The target is a RelE/ParE family toxin from a type II toxin-antitoxin system.

Target sequence: MLSGEVERWYAGLSESELAQADQALDRLTAEGITLGMPHNRYLSEKLWELRFRCGQVNQRITYTADPDRQLVTLTTFRKQRQNERNEITRARKALRRHQTKKG

Starting nanobody, numbered sequentially along the chain: EVQLLESGGGEVQPGGSLRLSCAASGFTFSDYEMSWYRQAPGKQREWVSTISEGGITLYAESVKGRFTISRDNAKNTLYLQMSSLRAEDTAVYYCAAYHDDDITDEDSNYWGQGTLVTVKP

Modelled complex:
């Protein structure tokens, strides 16, 4: 489930941040892409965004669902005013890279 | 107290247009992500469109190209311009407001009462 950037971010969390991240990831694992707003936001075809608090920040994890409904994380970032457009662009690039690794 | 009041629903012929409005009060409108949802009789509520606090617009594939979401922060009002309407667009349309500081383990949206849109076959 976790890979690359998201795995490295996860490995650096404090105990309390881990508890919050685990709760959010467990909810996503249990419900998949049917997890609804506001915790999950559809961004574009095959791209979603998981939303949660992690420590003092509003954290986002972008992810996709592979054909067998396995969830693959792509990017993570702390939500700030005005970084939204750049982070969505970065997530779309990460999605394309993931998709082209098989093709 | 947070209040969301939808208006602009009505009956329309296929191919027609309607503009929905949602008047908001009780919160700092410009800081909130605003969404439209709809619920047809006997169906689950479905997401239609979102406009972020920064103005990024997102659409369900079923309405992309036909609906346009917008907001007027000076008037605390959310809009949905609907065109090329089809019978399957018939539903009660709901306004919803969300802010990350309100996120919990449960539903964090504020909801309006809804406005009915009927597209005659």
């Amino acid at each position: 489930m976790l890979s690359g950037e998201v795995e490295r971010w996860y490995a650096g969390l404090s105990e309390s941040e881990l508890a919050q991240a685990d709760q959010a990831l467990d909810r996503l694992t249990a419900e998949g892409i049917t997890l609804g707003m506001p915790h999950n936001r559809y961004l574009s075809e095959k791209l979603w965004e998981l939303r949660f608090r992690c420590g003092q920040v509003n954290q986002r994890i972008t992810y996709t669902a592979d054909p067998d409904r396995q969830l693959v994380t792509l990017t993570t970032f702390r939500k700030q005013r005005q970084n939204e457009r750049n982070e969505i662009t970065r997530a779309r690039k990460a999605l394309r890279r993931h998709q082209t690794k098989k093709g | 107290e947070v209040q969301l009041l939808e208006s602009g629903g009505g009956e329309v012929q296929p191919g027609g247009s309607l503009r929905l409005s949602c008047a908001a009060s009780g919160f700092t409108f410009s800081d909130y992500e605003m969404s439209w949802y709809r619920q047809a009789p006997g169906k689950q509520r479905e997401w239609v469109s979102t406009i972020s606090e920064g103005g990024i617009t997102l659409y369900a594939e079923s309405v992309k190209g036909r609906f346009t979401i917008s907001r007027d922060n000076a008037k605390n009002t959310l809009y949905l311009q609907m065109s090329s309407l089809r019978a399957e667009d018939t539903a009660v349309y709901y306004c919803a407001a969300y802010h990350d500081d309100d996120i919990t383990d449960e539903d964090s949206n504020y909801w309006g009462q809804g406005t009915l849109v009927t597209v005659k076959p």

The structures and binding effects described here may be plausible, but all are computed rather than measured.

The first mutant carries Y98I in the binder's CDR3 loop, where the tyrosine rests against target P38 and R51. Put simply, Y98I is predicted to make this binder stick less tightly than the starting design. The mutant cannot be placed reliably on the target, so its contacts are unknown. A branched side chain may be a poor replacement for a flat ring lying against proline and arginine.

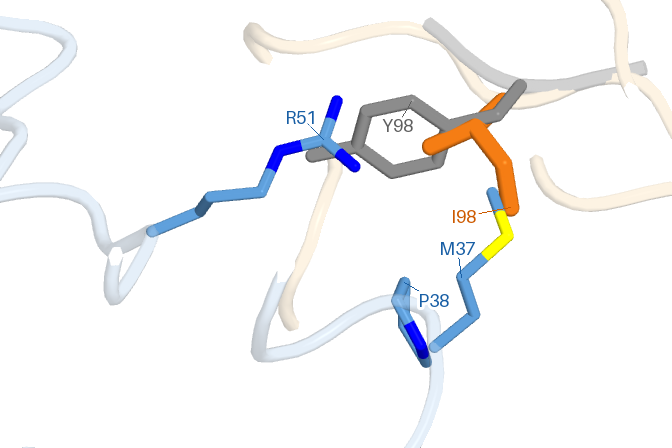
Y98I beside target M37, P38 and R51, with the old side chain in gray, the new one in orange and target residues in blue. These views use one predicted model apiece and draw its polar contacts as dashes; the text follows the consensus of the predictions, so the two can differ.

Y98D exchanges the same ring, next to target P38 and R51, for a short acid. This variant is predicted to bind far less avidly than the best design so far, still the starting sequence. Its placement is uncertain, but any attraction to target R51 apparently cannot repay the lost packing.

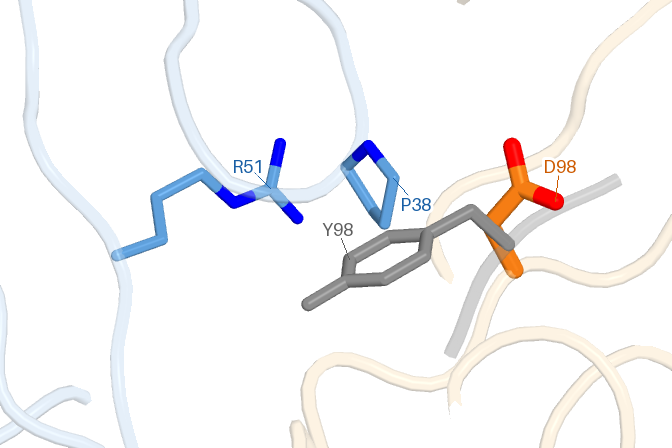
Y98D beside target P38 and R51.

D100T alters a CDR3 aspartate that touches target N58 and forms a salt bridge with target R60. Relative to the best design so far, it is expected to be detrimental to binding. No dependable contacts emerge for the threonine. The lost charge may matter in this version of the loop, or branching near the backbone may disturb its shape.

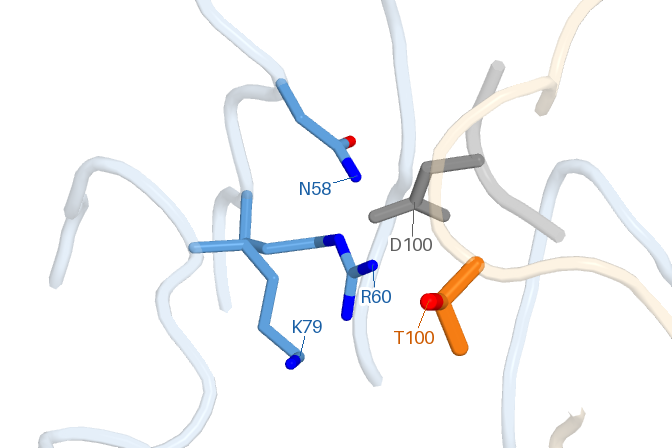
D100T near target N58, R60 and K79.

In CDR2, S52K replaces a serine that hydrogen-bonds to target E84. Following this substitution, the target is expected to be bound far worse than by the best design so far. The geometry is unresolved. Although lysine could in principle pair with the glutamate, it is probably too long for the site and brings positive charge toward an arginine-rich surface.

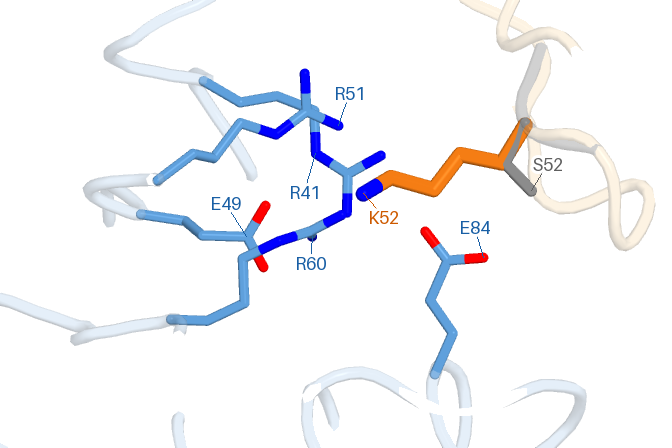
S52K laid onto the earlier design's pose, with target R41, E49, R51, R60 and E84.

Y98L puts leucine in place of the tyrosine that meets target P38 and R51. In short, the binder is predicted to stick much less tightly than the best design so far. No trustworthy arrangement is found, but the result suggests that hydrophobicity alone cannot stand in for the tyrosine's shape and reach.

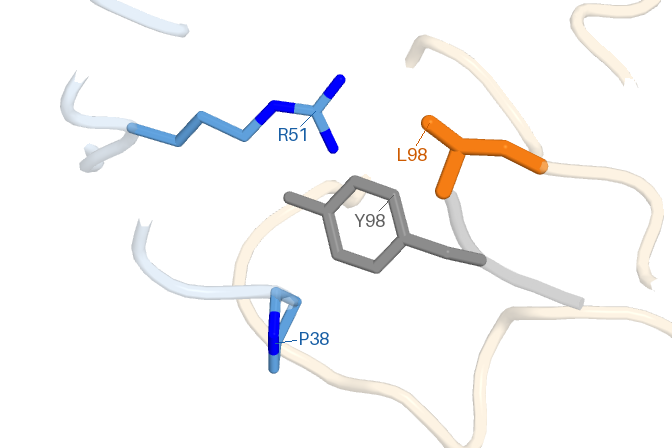
Y98L with target P38 and R51.

L58V shortens a CDR2 leucine that lies against target R41 and L43. The L58V variant is predicted to bind less avidly than the best design so far. Where the valine would sit is unclear, though it plausibly falls short of the surface that leucine reaches.

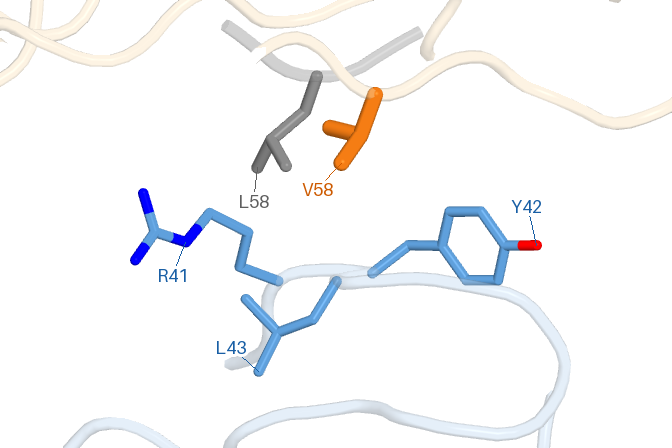
L58V near target R41, Y42 and L43.

D100K reverses the charge of the aspartate that contacts target N58 and pairs with target R60. The substitution is computed to be unfavorable for binding, relative to the best design so far. Its contacts cannot be assigned, but repulsion between lysine and arginine is a reasonable explanation.

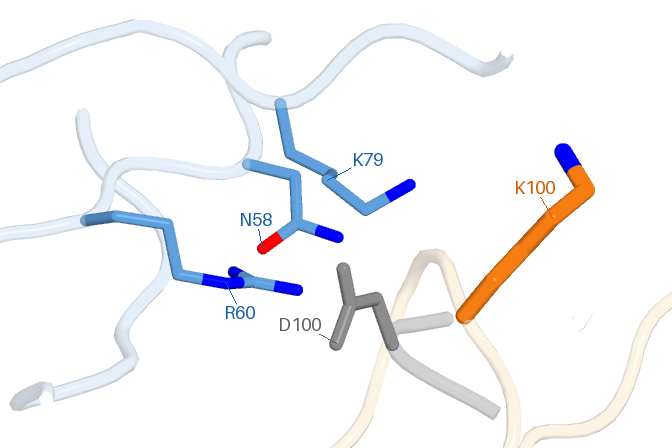
D100K near target N58, R60 and K79.

I103G removes a CDR3 side chain nestled against target H39 and R51. After this change, the target is predicted to be bound worse than by the best design so far. The modelled complex is too uncertain to inspect. Glycine may both give up packing and loosen the loop.

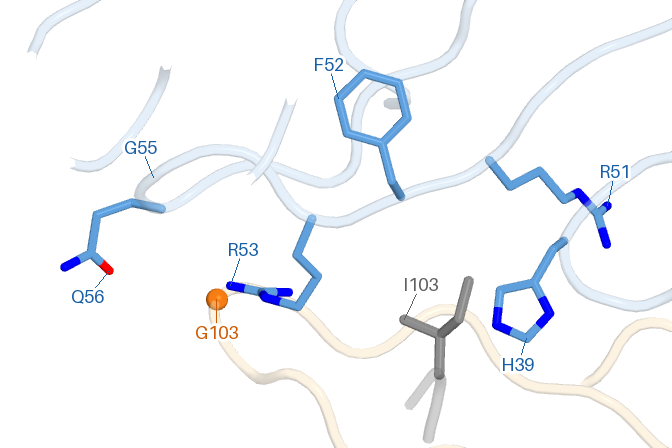
I103G laid onto the earlier design's pose, with target residues including H39, R51 and R53.

D107I changes a CDR3 aspartate that has no consistent contact with the target. Put simply, D107I is predicted to make the binder stick more tightly than the best design so far. The isoleucine settles against target P38, and the binder shifts. Binder A96 now meets target M37, while binder D102 and D105 form salt bridges with target R53. In exchange, binder L58 leaves target R41, binder E61 loses its hydrogen bond to target Y42, and binder D100 loses its salt bridge to target R60. Better coverage of the target's nonpolar M37 and P38 may explain the gain, though the rearranged charge pairs could contribute. D107I is carried forward.

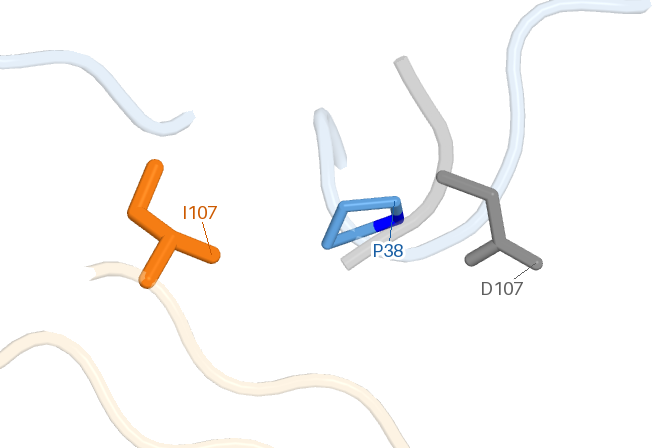
D107I beside target P38, with the old binder laid onto the new pose.

On this background, L58H replaces a leucine that now touches target L43 and I88. The variant is expected to bind far less avidly than the best design so far. The histidine cannot be located with confidence, but its polar ring presumably suits these aliphatic neighbors poorly.

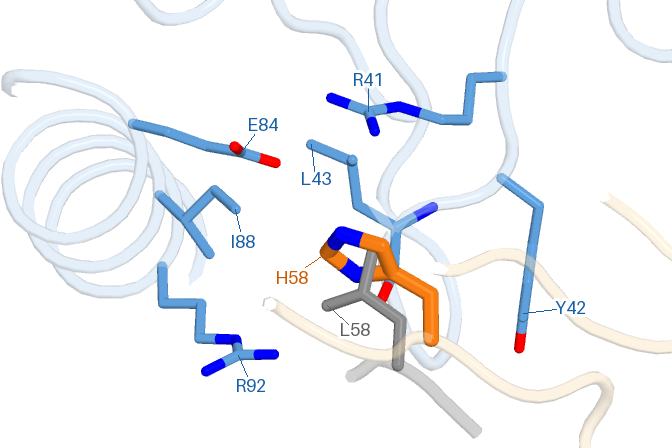
L58H among target residues including R41, L43 and I88.

Y98E places a glutamate where the tyrosine still leans on target P38 and R51. Compared with the best design so far, it is predicted to be very detrimental to binding. No reliable structure results. With isoleucine, leucine and both acids all faring poorly, the aromatic ring seems to be what this site favors.

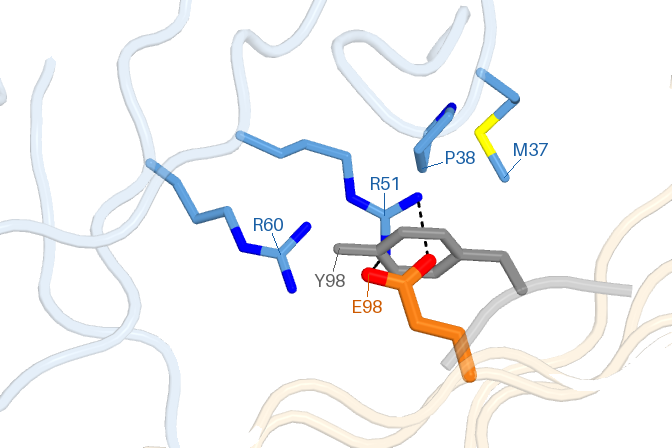
Y98E near target M37, P38, R51 and R60.

E53Y alters a CDR2 glutamate that forms a salt bridge with target K79, touches target R81 and lies near the like charge of target E84. Following E53Y, the target is expected to be bound far worse than by the best design so far. The new contacts are undetermined. Losing the salt bridge and adding bulk probably outweigh any relief from repulsion.

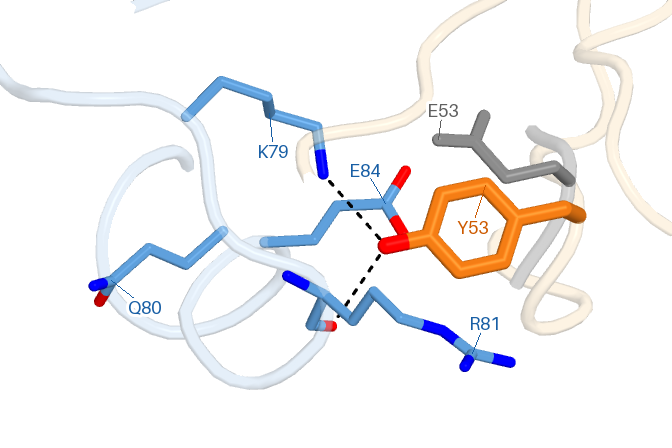
E53Y with target K79, Q80, R81 and E84.

D102E lengthens a CDR3 acid that is paired with target R53. In plain terms, the binder is predicted to hold on more tightly than the best design so far. Yet the glutamate only grazes target R53 and K79, and the salt bridge is gone, so the contacts do not explain the gain. D102E is kept alongside D107I.

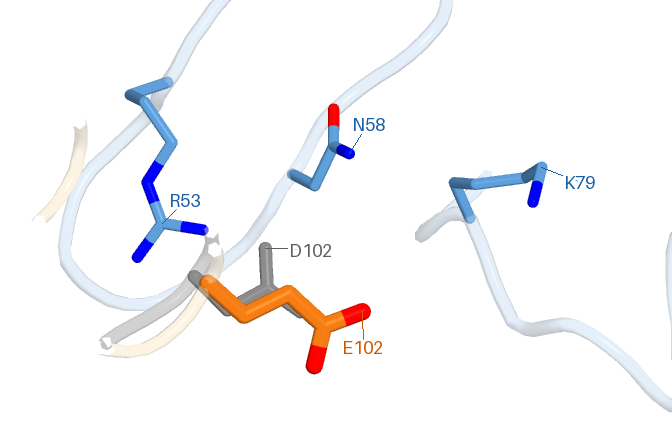
D102E near target R53, N58 and K79.

N109Y replaces a CDR3 asparagine lying against target M37 and P38. The N109Y variant is predicted to bind more avidly than the best design so far. Tyrosine keeps both partners, although the binder's framework residue Y37 loses touch with target M37. A broad ring probably covers methionine and proline better than a small polar amide does. The design now carries D102E+D107I+N109Y.

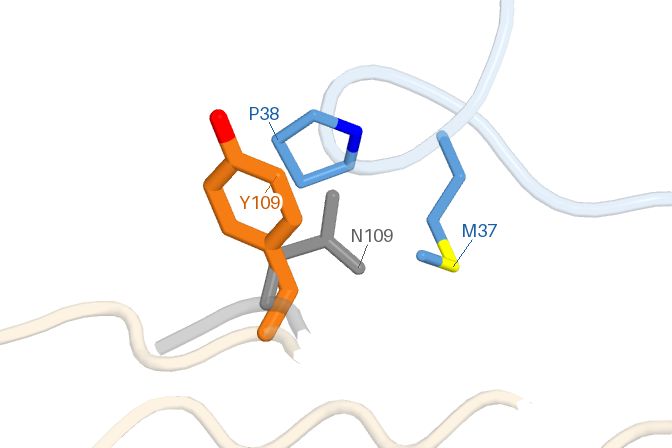
N109Y beside target M37 and P38.

E53S trims the glutamate that pairs with target K79 and sits by target R81 and E84. Relative to the best design so far, it is expected to be harmful to binding. The serine merely brushes target R81 and makes no salt bridge. Since small and large neutral replacements both fall behind, the negative charge appears useful here.

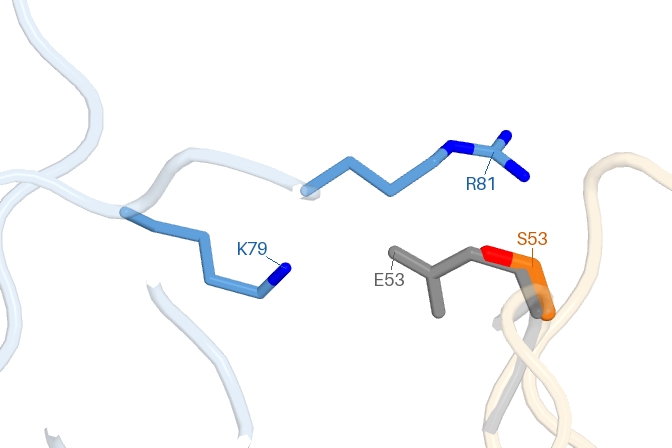
E53S with target K79 and R81.

D105G removes the CDR3 carboxylate that still forms a salt bridge with target R53. With this substitution, the target is predicted to be bound far better than by the best design so far. Glycine itself makes only glancing contact with target R53 and N58, but its neighbors adjust. Binder D101 gains a backbone hydrogen bond to target N58, binder E102 gains one to target R53, and binder D100 trades its hydrogen bond to target N58 for packing. Glycine's conformational freedom may let the loop fit more closely. D105G joins the retained substitutions.

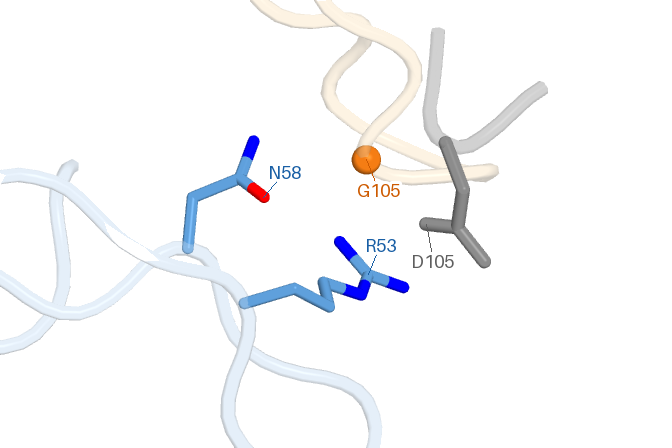
D105G near target R53 and N58.

E102Y changes the residue that now has a backbone hydrogen bond with target R53. Put simply, E102Y is expected to make the binder stick much less tightly than the best design so far. The tyrosine preserves that bond and adds packing against target N58 and K79, so contacts alone do not account for the loss. An acid may be valuable near this basic surface even without a fixed partner.

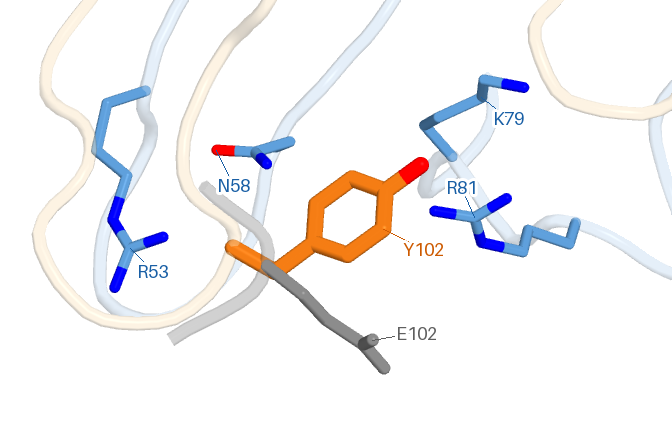
E102Y among target R53, N58, K79 and R81.

D100Y replaces an aspartate that touches target N58 and, in the current design, again pairs with target R60. The variant is predicted to bind about as well as the best design so far. Tyrosine lies against target R53 and N58, binder E102 gains a salt bridge with target R78, and binder T104 gains a backbone hydrogen bond to target R53. Meanwhile, binder A96 leaves target M37, and binder D101 and E102 lose their backbone hydrogen bonds to the target. Gains and losses appear to cancel, and D100Y is not kept.

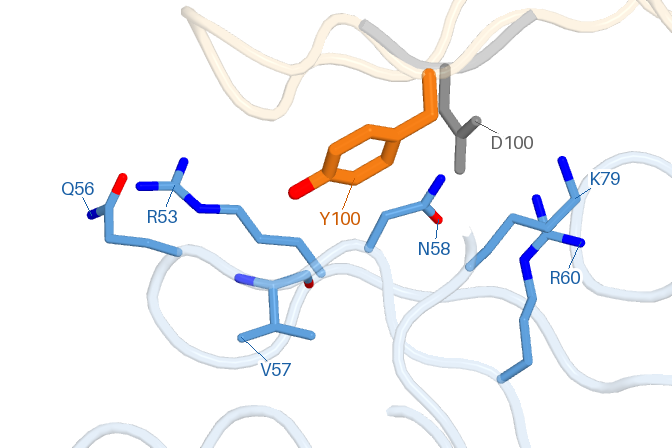
D100Y among target residues including R53, N58 and R60.

The best design overall carries D102E+D105G+D107I+N109Y and is predicted to bind far better than the starting nanobody, with a confidently modelled interface.

Final sequence: EVQLLESGGGEVQPGGSLRLSCAASGFTFSDYEMSWYRQAPGKQREWVSTISEGGITLYAESVKGRFTISRDNAKNTLYLQMSSLRAEDTAVYYCAAYHDDEITGEISYYWGQGTLVTVKP

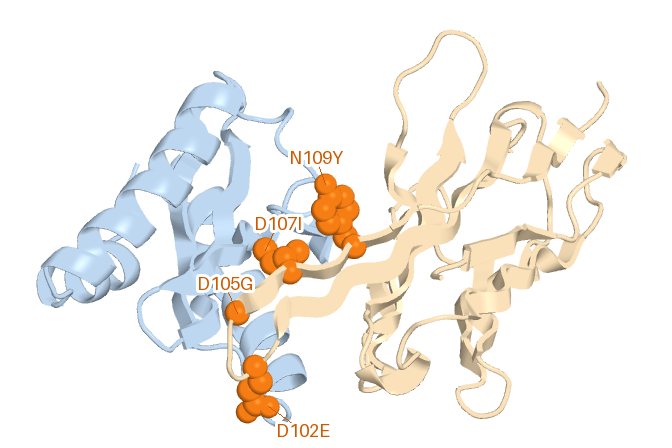
The whole final complex, with the target in pale blue, the binder in pale orange and the side chains that differ from the start as orange spheres.

The predictions favor a binder that covers the target's nonpolar patches and offers acids to its basic residues. Around target M37 and P38, this means a hydrophobic binder residue such as I107 and aromatic ones at Y98 and Y109, supported by A96 and W111. Elsewhere, binder L58 supplies an aliphatic side chain long enough to reach target L43, binder W47 covers target Y42 and S44, and binder I56 lies against target E84, R85 and I88.

The modelled salt bridges join binder E33 to target R41 and R51, binder E53 to target K79, and binder D100 to target R60, although tyrosine is tolerated at position 100 in the final loop. The small binder residue S52 hydrogen-bonds to target E84. In CDR3, the predictions favor glutamate at 102 and glycine at 105, with backbone hydrogen bonds tying the loop to target R53 and N58. They disfavor aliphatic or acidic replacements for binder Y98, lysine at 52 or 100, threonine at 100, valine or histidine at 58, glycine at 103, and giving up the acid at 53 or 102.